The target is the flavodoxin-like domain of bovine inducible nitric oxide synthase.

Target sequence: ATILFATETGRSETLAQDLGALFSCAFNPKVLCMDQYQLSHLEEEQLLLVVTSTFGNGDSPGNGEKLKKSLLMLKELTNTFRYAVFGLGSSMYPQFCAFAHDIDQKLSQLGASQLAPTGEGDELSGQEEAFRSWAVQTF

Starting minibinder: MYKRVEKQARKAHPNIDDEARKILIEVVYKIVKKYYKNYKKGDIRKMAKEARRAYEKNEKYFKKYLTIDMILNMAIYLAQEEHKIANS

Predicted complex (target, then binder):
């Protein structure tokens, strides 16, 4: 199992670590920043969890850009691993959680099996509760 | 620019006290002013460091109401919008 995060301020990393602690009772998750992940590993992946921020008008964190570009360009995936995505952002701004939704949409298009709808953690209201609810649903 | 920062701070965080709001506006304005003219995606990491420093300096006013993410998000959005205005 792999848990990926992308963040500028550390919030998504903290949540990814919390998710790793939750899943460690049944799995052996590896928590990685997106820029540490080799995309070719998707063909060997069993469970992929993603926690990532979106900023401003739809911008991804800088440490998520490499994965964003390579994933969105990927045309085929033969492995049907299970996955779930949780986004952090603000509903005050356009493109709320756009990066998380882009990842979710692409993985679904490639044939991966979604465990839960894309989670949305709104910094304006209930972000932590949304994360916990999504994590329970995903587990 | 300053007026748009104030408007966004009041819209996004209407329930913070006046001192926190004043400091938030000044912090975000300073960051936006620094980055808006030639705004590019690579600036986000630098803006994040500035938002973190500003948060830490003002933690006693901010910690009840705000996170570093909230400050950064507002700064990025406004820098993008001010960039568009400057190049329109």
């Amino acid at each position: 199992a792999t848990i990926l995060f992308a963040t500028e301020t550390g919030r998504s990393e903290t949540l990814a670590q919390d998710l790793g602690a939750l899943f460690s009772c049944a799995f052996n998750p590896k928590v990685l920043c997106m820029d540490q992940y080799q995309l070719s590993h998707l063909e060997e992946e069993q469970l992929l969890l993603v926690v990532t921020s979106t900023f401003g008008n739809g911008d991804s964190p800088g440490n998520g850009e490499k994965l964003k570009k390579s994933l969105l360009m990927l045309k085929e995936l033969t492995n049907t691993f299970r996955y779930a995505v949780f986004g952090l952002g603000s509903s005050m701004y356009p493109q709320f959680c756009a990066f998380a939704h882009d990842i979710d949409q692409k993985l679904s298009q490639l044939g991966a099996s979604q465990l839960a709808p894309t989670g949305e953690g709104d910094e304006l209201s209930g972000q932590e509760e949304a994360f916990r609810s999504w994590a329970v649903q995903t587990f | 620019m300053y007026k748009r920062v104030e408007k966004q701070a009041r819209k996004a965080h209407p329930n913070i006290d006046d001192e926190a709001r004043k400091i938030l506006i000044e912090v975000v304005y300073k960051i936006v002013k620094k980055y808006y003219k030639n705004y590019k995606k690579g600036d986000i990491r630098k803006m994040a460091k500035e938002a973190r420093r500003a948060y830490e300096k003002n933690e006693k006013y901010f910690k009840k109401y705000l996170t570093i993410d909230m400050i950064l998000n507002m700064a990025i959005y406004l820098a993008q919008e001010e960039h568009k205005i400057a190049n329109s």

All structures here are generated by a model, and the effects on binding are predicted from them rather than measured.

## Variant 1: Tyr39→Glu + Tyr77→Arg

In the starting binder, our first template, Tyr39 hydrogen-bonds to target Asp59, and Tyr77 rests on target Tyr93 and Pro94. The pair of edits is predicted to be damaging, and no reliable binding mode emerges. Glutamate may repel the aspartate, and arginine gives up aromatic packing, but the two effects cannot be separated.

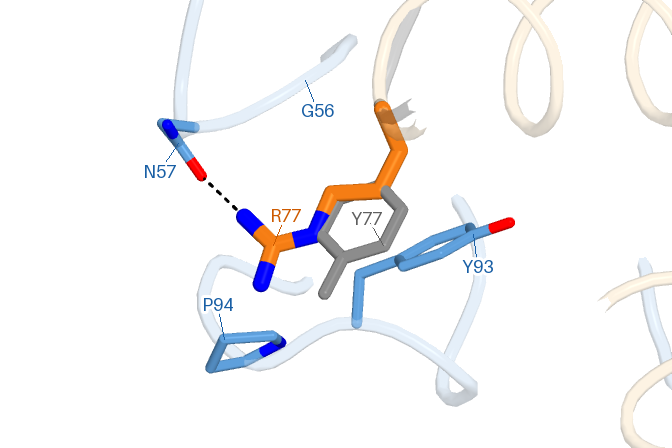
Tyr77→Arg near target Tyr93 and Pro94, with the old side chain gray, the new one orange and target residues blue. Throughout, dashed lines are the polar contacts of just the one model drawn; a bond that most other predictions lack is treated as absent in the text.

## Variant 2: Gln8→Glu

Binder Gln8, in helix 1, lies against target Tyr93. The edit is predicted to be tolerated, and the template stays. The similarly sized glutamate leans on target Met92 instead, apparently trading one contact for another.

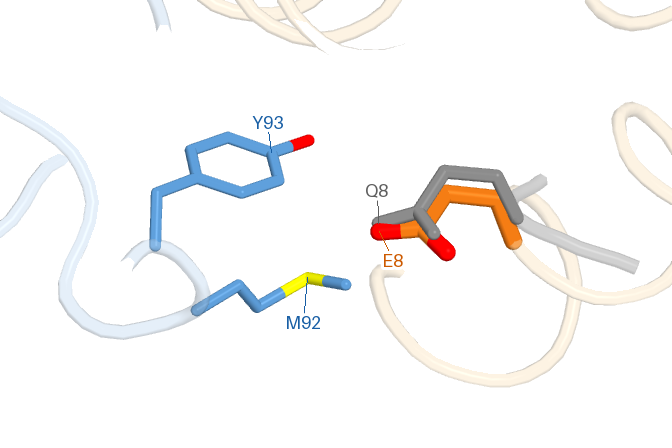
Gln8→Glu beside target Met92 and Tyr93.

## Variant 3: Asn73→Ser

From helix 4 of the binder, Asn73 touches target Phe55 and Tyr93 and hydrogen-bonds to the backbone of target Gly56. This variant ranks higher and becomes the template. Serine keeps the Tyr93 contact and bonds to target Glu123, suggesting that a short hydroxyl suits this site better than an amide.

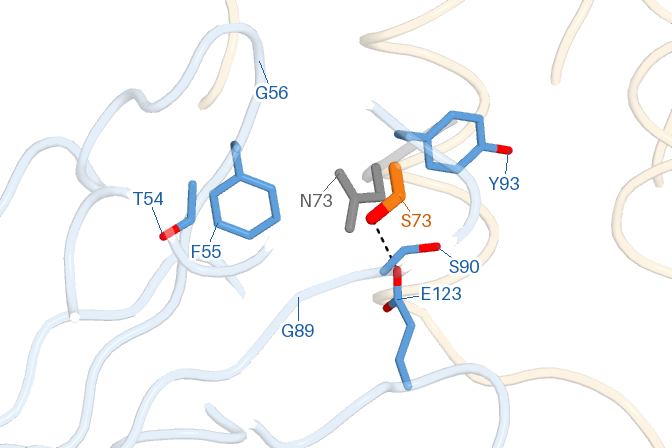
Asn73→Ser among target Phe55, Gly56, Tyr93 and Glu123.

## Variant 4: Ala12→Val

Binder Ala12, in helix 1, sits on target Met92. The change is computed to be neutral and is not kept. Valine only grazes target Met92 and Leu124, so its extra nonpolar surface seems to go unused.

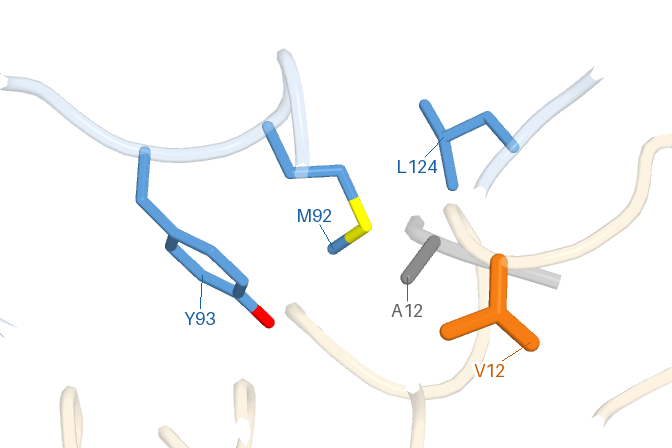
Ala12→Val near target Met92, Tyr93 and Leu124.

## Variant 5: Ala12→Val + Ala48→Gly

Binder Ala12 contacts target Met92, while Ala48 in helix 3 brushes target Glu8. The combination ranks far lower. Valine still meets Met92, but glycine makes no lasting contact. Since valine alone is tolerated, Gly48 is the likely cause, perhaps because it removes a methyl group and loosens the helix.

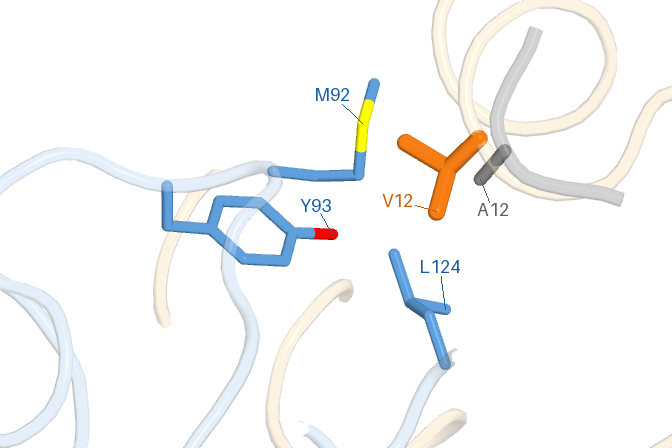
Ala12→Val, one of the two edits, by target Met92, Tyr93 and Leu124.

## Variant 6: Ala12→Val + Ile44→His

Here the edit facing target Met92 is paired with one at binder Ile44, which lies on target Glu8 from helix 3. The result is predicted to be advantageous, and both edits enter the template. Histidine spans target Glu8 and Asp59, valine now reaches target Met92, Tyr93 and Leu124, and binder Arg45 bonds to the backbone of target Thr7. Valine alone is neutral, which points to the histidine ring, possibly working together with it.

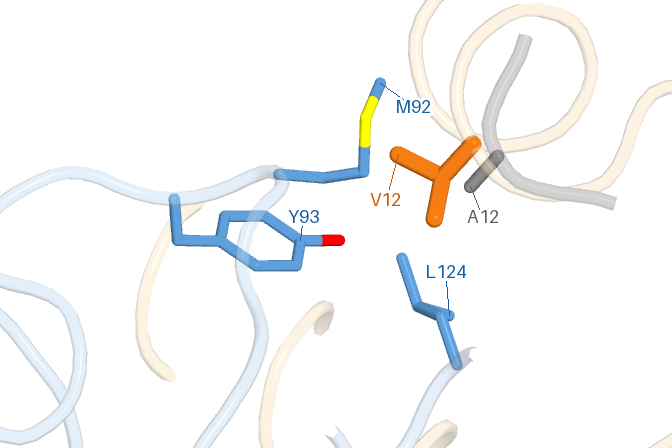
Ala12→Val, the helix 1 edit of this pair, with target Met92, Tyr93 and Leu124.

## Variant 7: Ala86→Leu

Ala86, near the binder's C-terminus, has no regular partner on the target. The ranking is essentially unchanged, as is the template. Leucine finds no partner either, and probably lies too far away to matter.

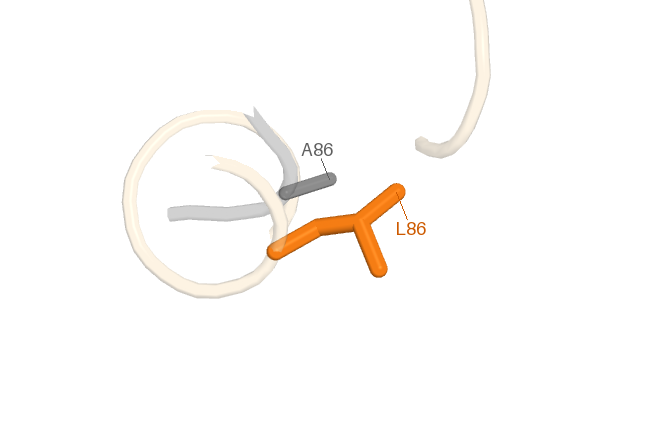
Ala86→Leu, with no target residue close enough to draw.

## Variant 8: Gln80→Asn

Binder Gln80, in helix 4, touches target Gly56 and hydrogen-bonds to target Asp59. Shortening it is computed to be unfavorable. Asparagine loses both contacts and only skims target Asn57, although lost reach may not be the whole explanation.

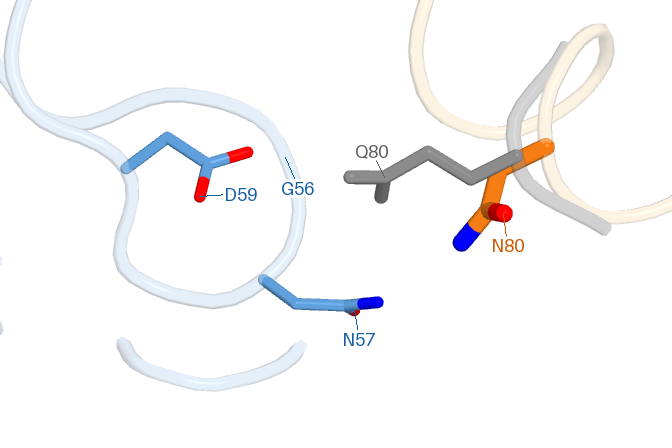
Gln80→Asn near target Gly56, Asn57 and Asp59.

## Variant 9: Val12→Leu

The template's Val12 nestles among target Met92, Tyr93 and Leu124. With leucine, the design ranks lower. Only the Met92 contact survives, while binder Ser73 loses target Tyr93 and binder Tyr77 loses target Pro94. The longer side chain may push this part of the interface apart.

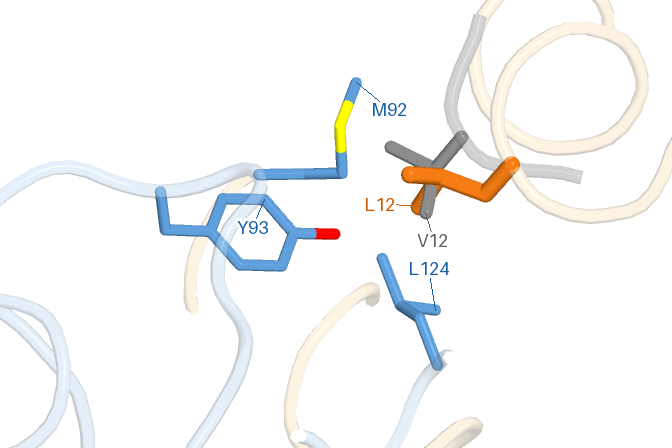
Val12→Leu facing target Met92, Tyr93 and Leu124.

## Variant 10: Lys11→Trp + Tyr39→Trp

Binder Lys11 lies along target Met92, and Tyr39, in a binder loop, now only grazes target Asp59. Together the edits are predicted to be strongly damaging. Trp11 makes just glancing contact with target Met92 and Leu124, Trp39 has no stable partner, and binder Arg45 loses its bonds to target Thr7 and Glu8. Either bulky ring could be disturbing the fit.

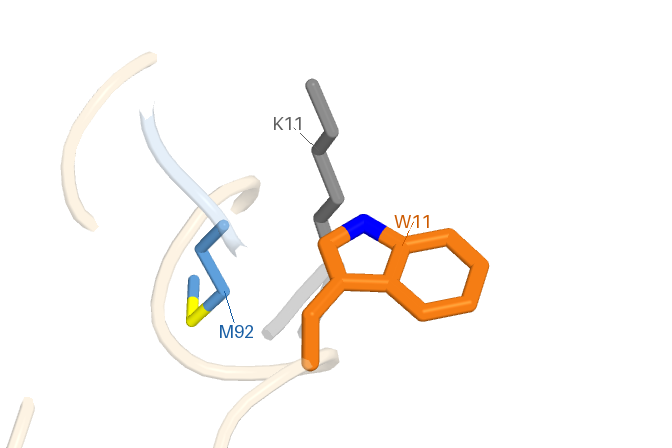
Lys11→Trp next to target Met92.

## Variant 11: Tyr39→Ile + Gln80→Asp

Both binder residues face target Asp59, Tyr39 loosely and Gln80 through a hydrogen bond. The pair is predicted to be tolerated but is not adopted. Isoleucine has no steady contact, and Asp80 sits near the like charge of Asp59, while binder Lys41 gains a salt bridge to that target residue. The bridge may compensate, but the contacts do not clearly explain why this pair fares better than Asn80.

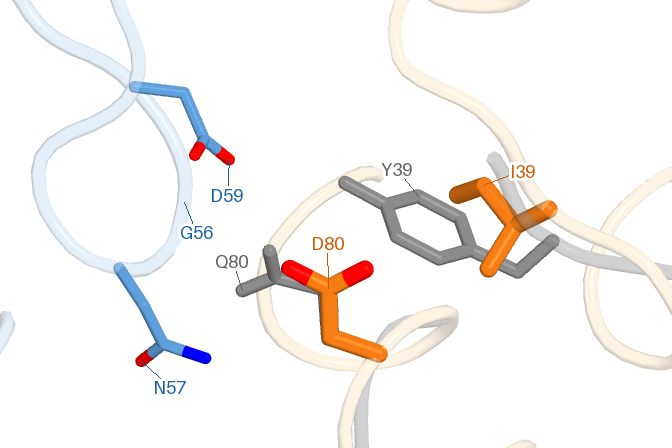
Tyr39→Ile + Gln80→Asp around target Gly56, Asn57 and Asp59.

## Variant 12: Arg45→His + Ser73→Asn

Binder Arg45 forms a salt bridge with target Glu8 and bonds to the backbone of target Thr7. Binder Ser73 contacts target Tyr93 and Glu123. The variant is computed to be unfavorable. Histidine makes neither of arginine's bonds, and asparagine returns to target Phe55 and Gly56 at the expense of Glu123. Undoing the earlier serine gain probably contributes, so the cost of losing arginine is uncertain.

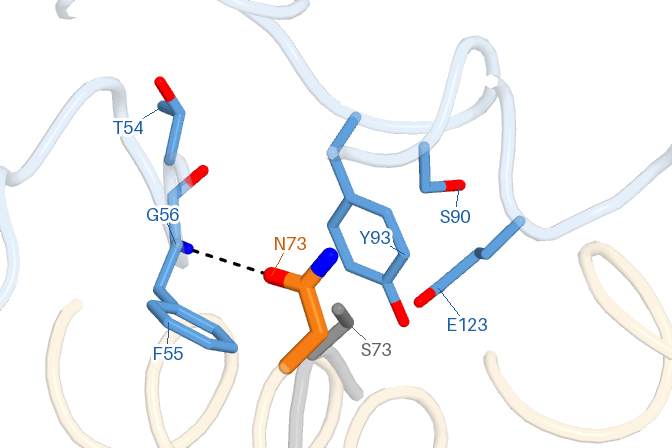
Ser73→Asn amid target Phe55, Gly56, Tyr93 and Glu123.

## Variant 13: Gln8→Glu + His44→Phe

In this template, binder Gln8 is only just in contact with target Tyr93, and His44 covers target Glu8 and Asp59. The new design ranks higher, so both edits carry forward. The binder's Glu8 settles on target Met92, while phenylalanine keeps histidine's partners and adds target Phe55. Packing between the two rings is a plausible reason, given that Gln8→Glu was neutral earlier, but Phe44 is not tested alone.

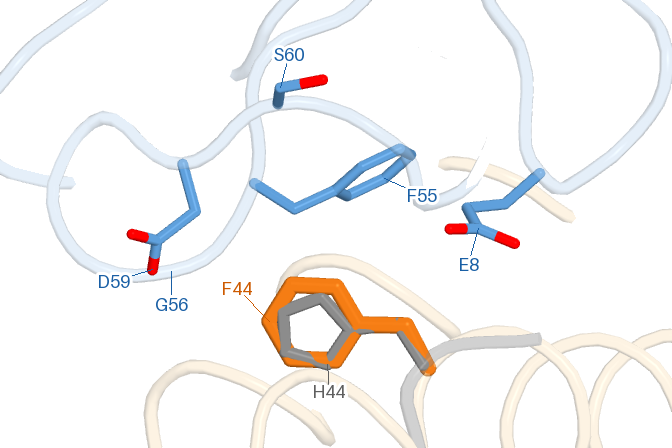
His44→Phe against target Glu8, Phe55 and Asp59.

## Variant 14: Ala48→Gly + Leu72→Glu

Binder Ala48 now presses on target Glu8, and Leu72 in helix 4 lies against target Glu8 and Phe55. These edits are computed to be highly unfavorable, leaving no dependable model of the complex. Glycine is already suspect here, and glutamate would put a negative charge beside an acid and a nonpolar ring. Both may contribute.

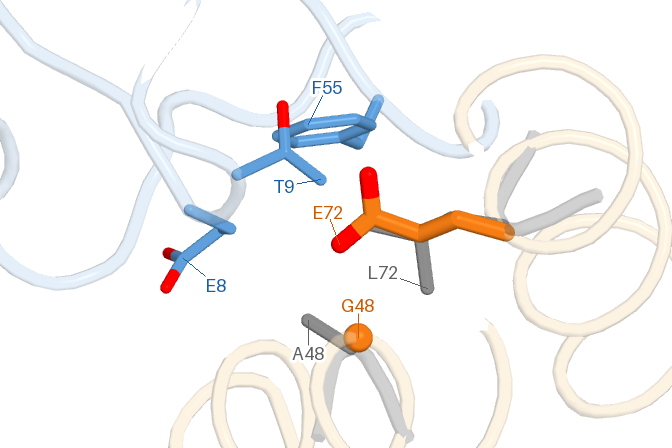
Ala48→Gly + Leu72→Glu near target Glu8, Thr9 and Phe55.

## Variant 15: Ala48→Ser + Ile76→Ala

Binder Ala48 abuts target Glu8, and Ile76 in helix 4 covers target Phe55. This pair ranks much lower. Serine gains a hydrogen bond to Glu8, but Ala76 leaves Phe55, and the binder's bonds to target Thr7 and Glu123 disappear. One new polar bond seems unable to offset the lost packing, though either edit could drive the shift.

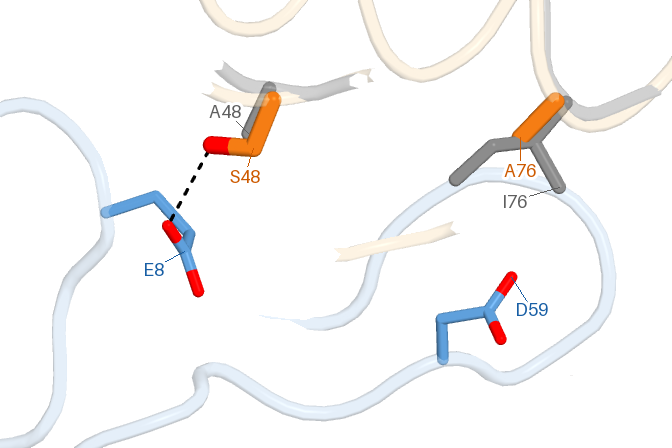
Ala48→Ser + Ile76→Ala near target Glu8 and Asp59, with the old binder overlaid on the new pose.

## Variant 16: Phe44→Tyr

Binder Phe44 contacts target Glu8, Phe55 and Asp59. Adding a hydroxyl is predicted to be tolerated, and the template keeps phenylalanine. Tyrosine retains all three partners and hydrogen-bonds to Asp59. That bond may merely repay the cost of displacing water, leaving the ring as the useful feature.

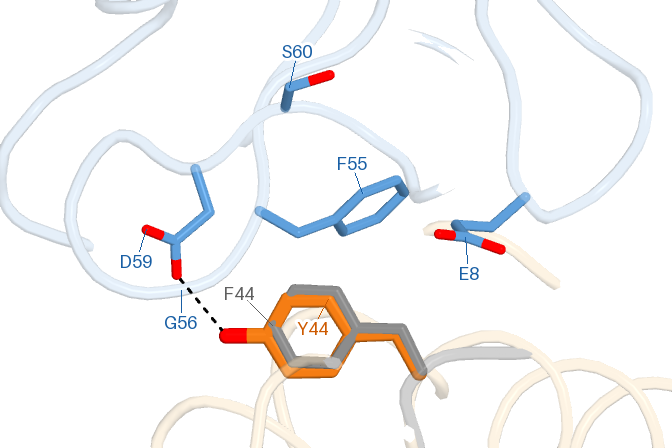
Phe44→Tyr with target Glu8, Phe55 and Asp59.

## Variant 17: Glu8→Lys + Val12→Thr

The binder's Glu8 and Val12 both rest on target Met92. Replacing them is predicted to be damaging. Lysine bonds to the Met92 backbone and touches target Tyr93, threonine stays on Met92, and binder Asp69 loses its packing against target Glu123. A polar group at position 12 may suit methionine poorly, but the contacts offer no clear explanation.

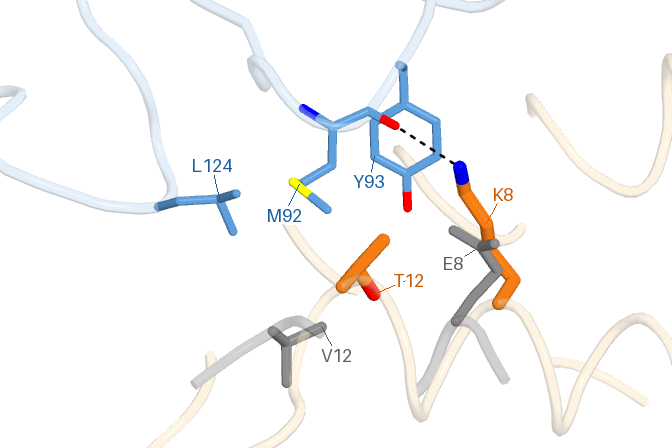
Glu8→Lys + Val12→Thr beside target Met92, Tyr93 and Leu124.

## Variant 18: Leu72→Ile

Binder Leu72 fits against target Glu8 and Phe55. Its isomer is computed to be strongly unfavorable, with no credible bound arrangement. Size and hydrophobicity are conserved, so shape is the likely issue: isoleucine branches closer to the backbone and may crowd its helix or miss the target's ring.

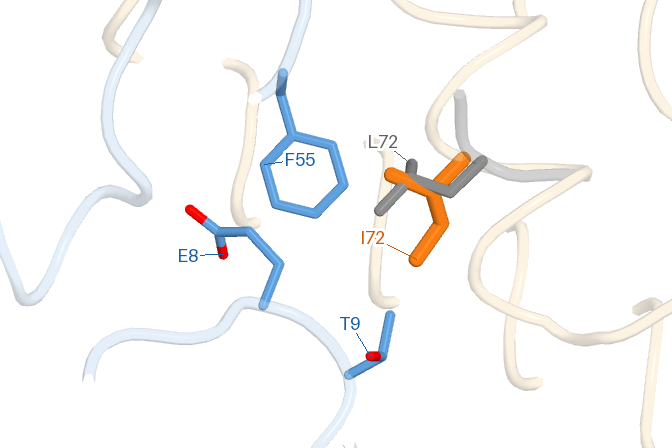
Leu72→Ile by target Glu8, Thr9 and Phe55.

## What the predictions favor

The best design is variant 13, carrying Gln8→Glu + Ala12→Val + Ile44→Phe + Asn73→Ser. It ranks far higher than the starting binder, and its interface is modelled with confidence.

Final sequence: MYKRVEKEARKVHPNIDDEARKILIEVVYKIVKKYYKNYKKGDFRKMAKEARRAYEKNEKYFKKYLTIDMILSMAIYLAQEEHKIANS

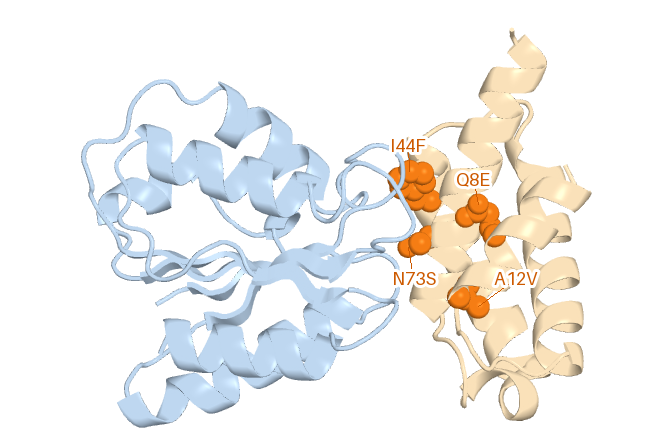
The final complex, with the target pale blue, the binder pale orange and side chains that differ from the start as orange spheres.

The predictions favor close packing around target Glu8 and Phe55, with an aromatic ring at binder position 44, alanine at 48 and leucine at 72. Ile76 also covers Phe55, though it is only tested in a pair. At target Met92 and Tyr93, they favor a compact nonpolar residue at binder position 12 and a serine at 73 that can reach target Glu123. Binder Lys11 and Tyr77 complete this patch.

The best model also keeps positive binder residues opposite target acids: Lys41 at Asp59 and Glu65, and Arg45 at Glu8. Binder Arg52 and Asp69 hydrogen-bond to target Thr9, but like Lys41 they are never edited.

The predictions argue against glycine at binder position 48, leucine at 12, asparagine at 80, tryptophans at 11 and 39 together, and either tested replacement for Leu72. An extra hydrogen bond does not by itself bring a predicted gain, and it appears a poor exchange for snug packing.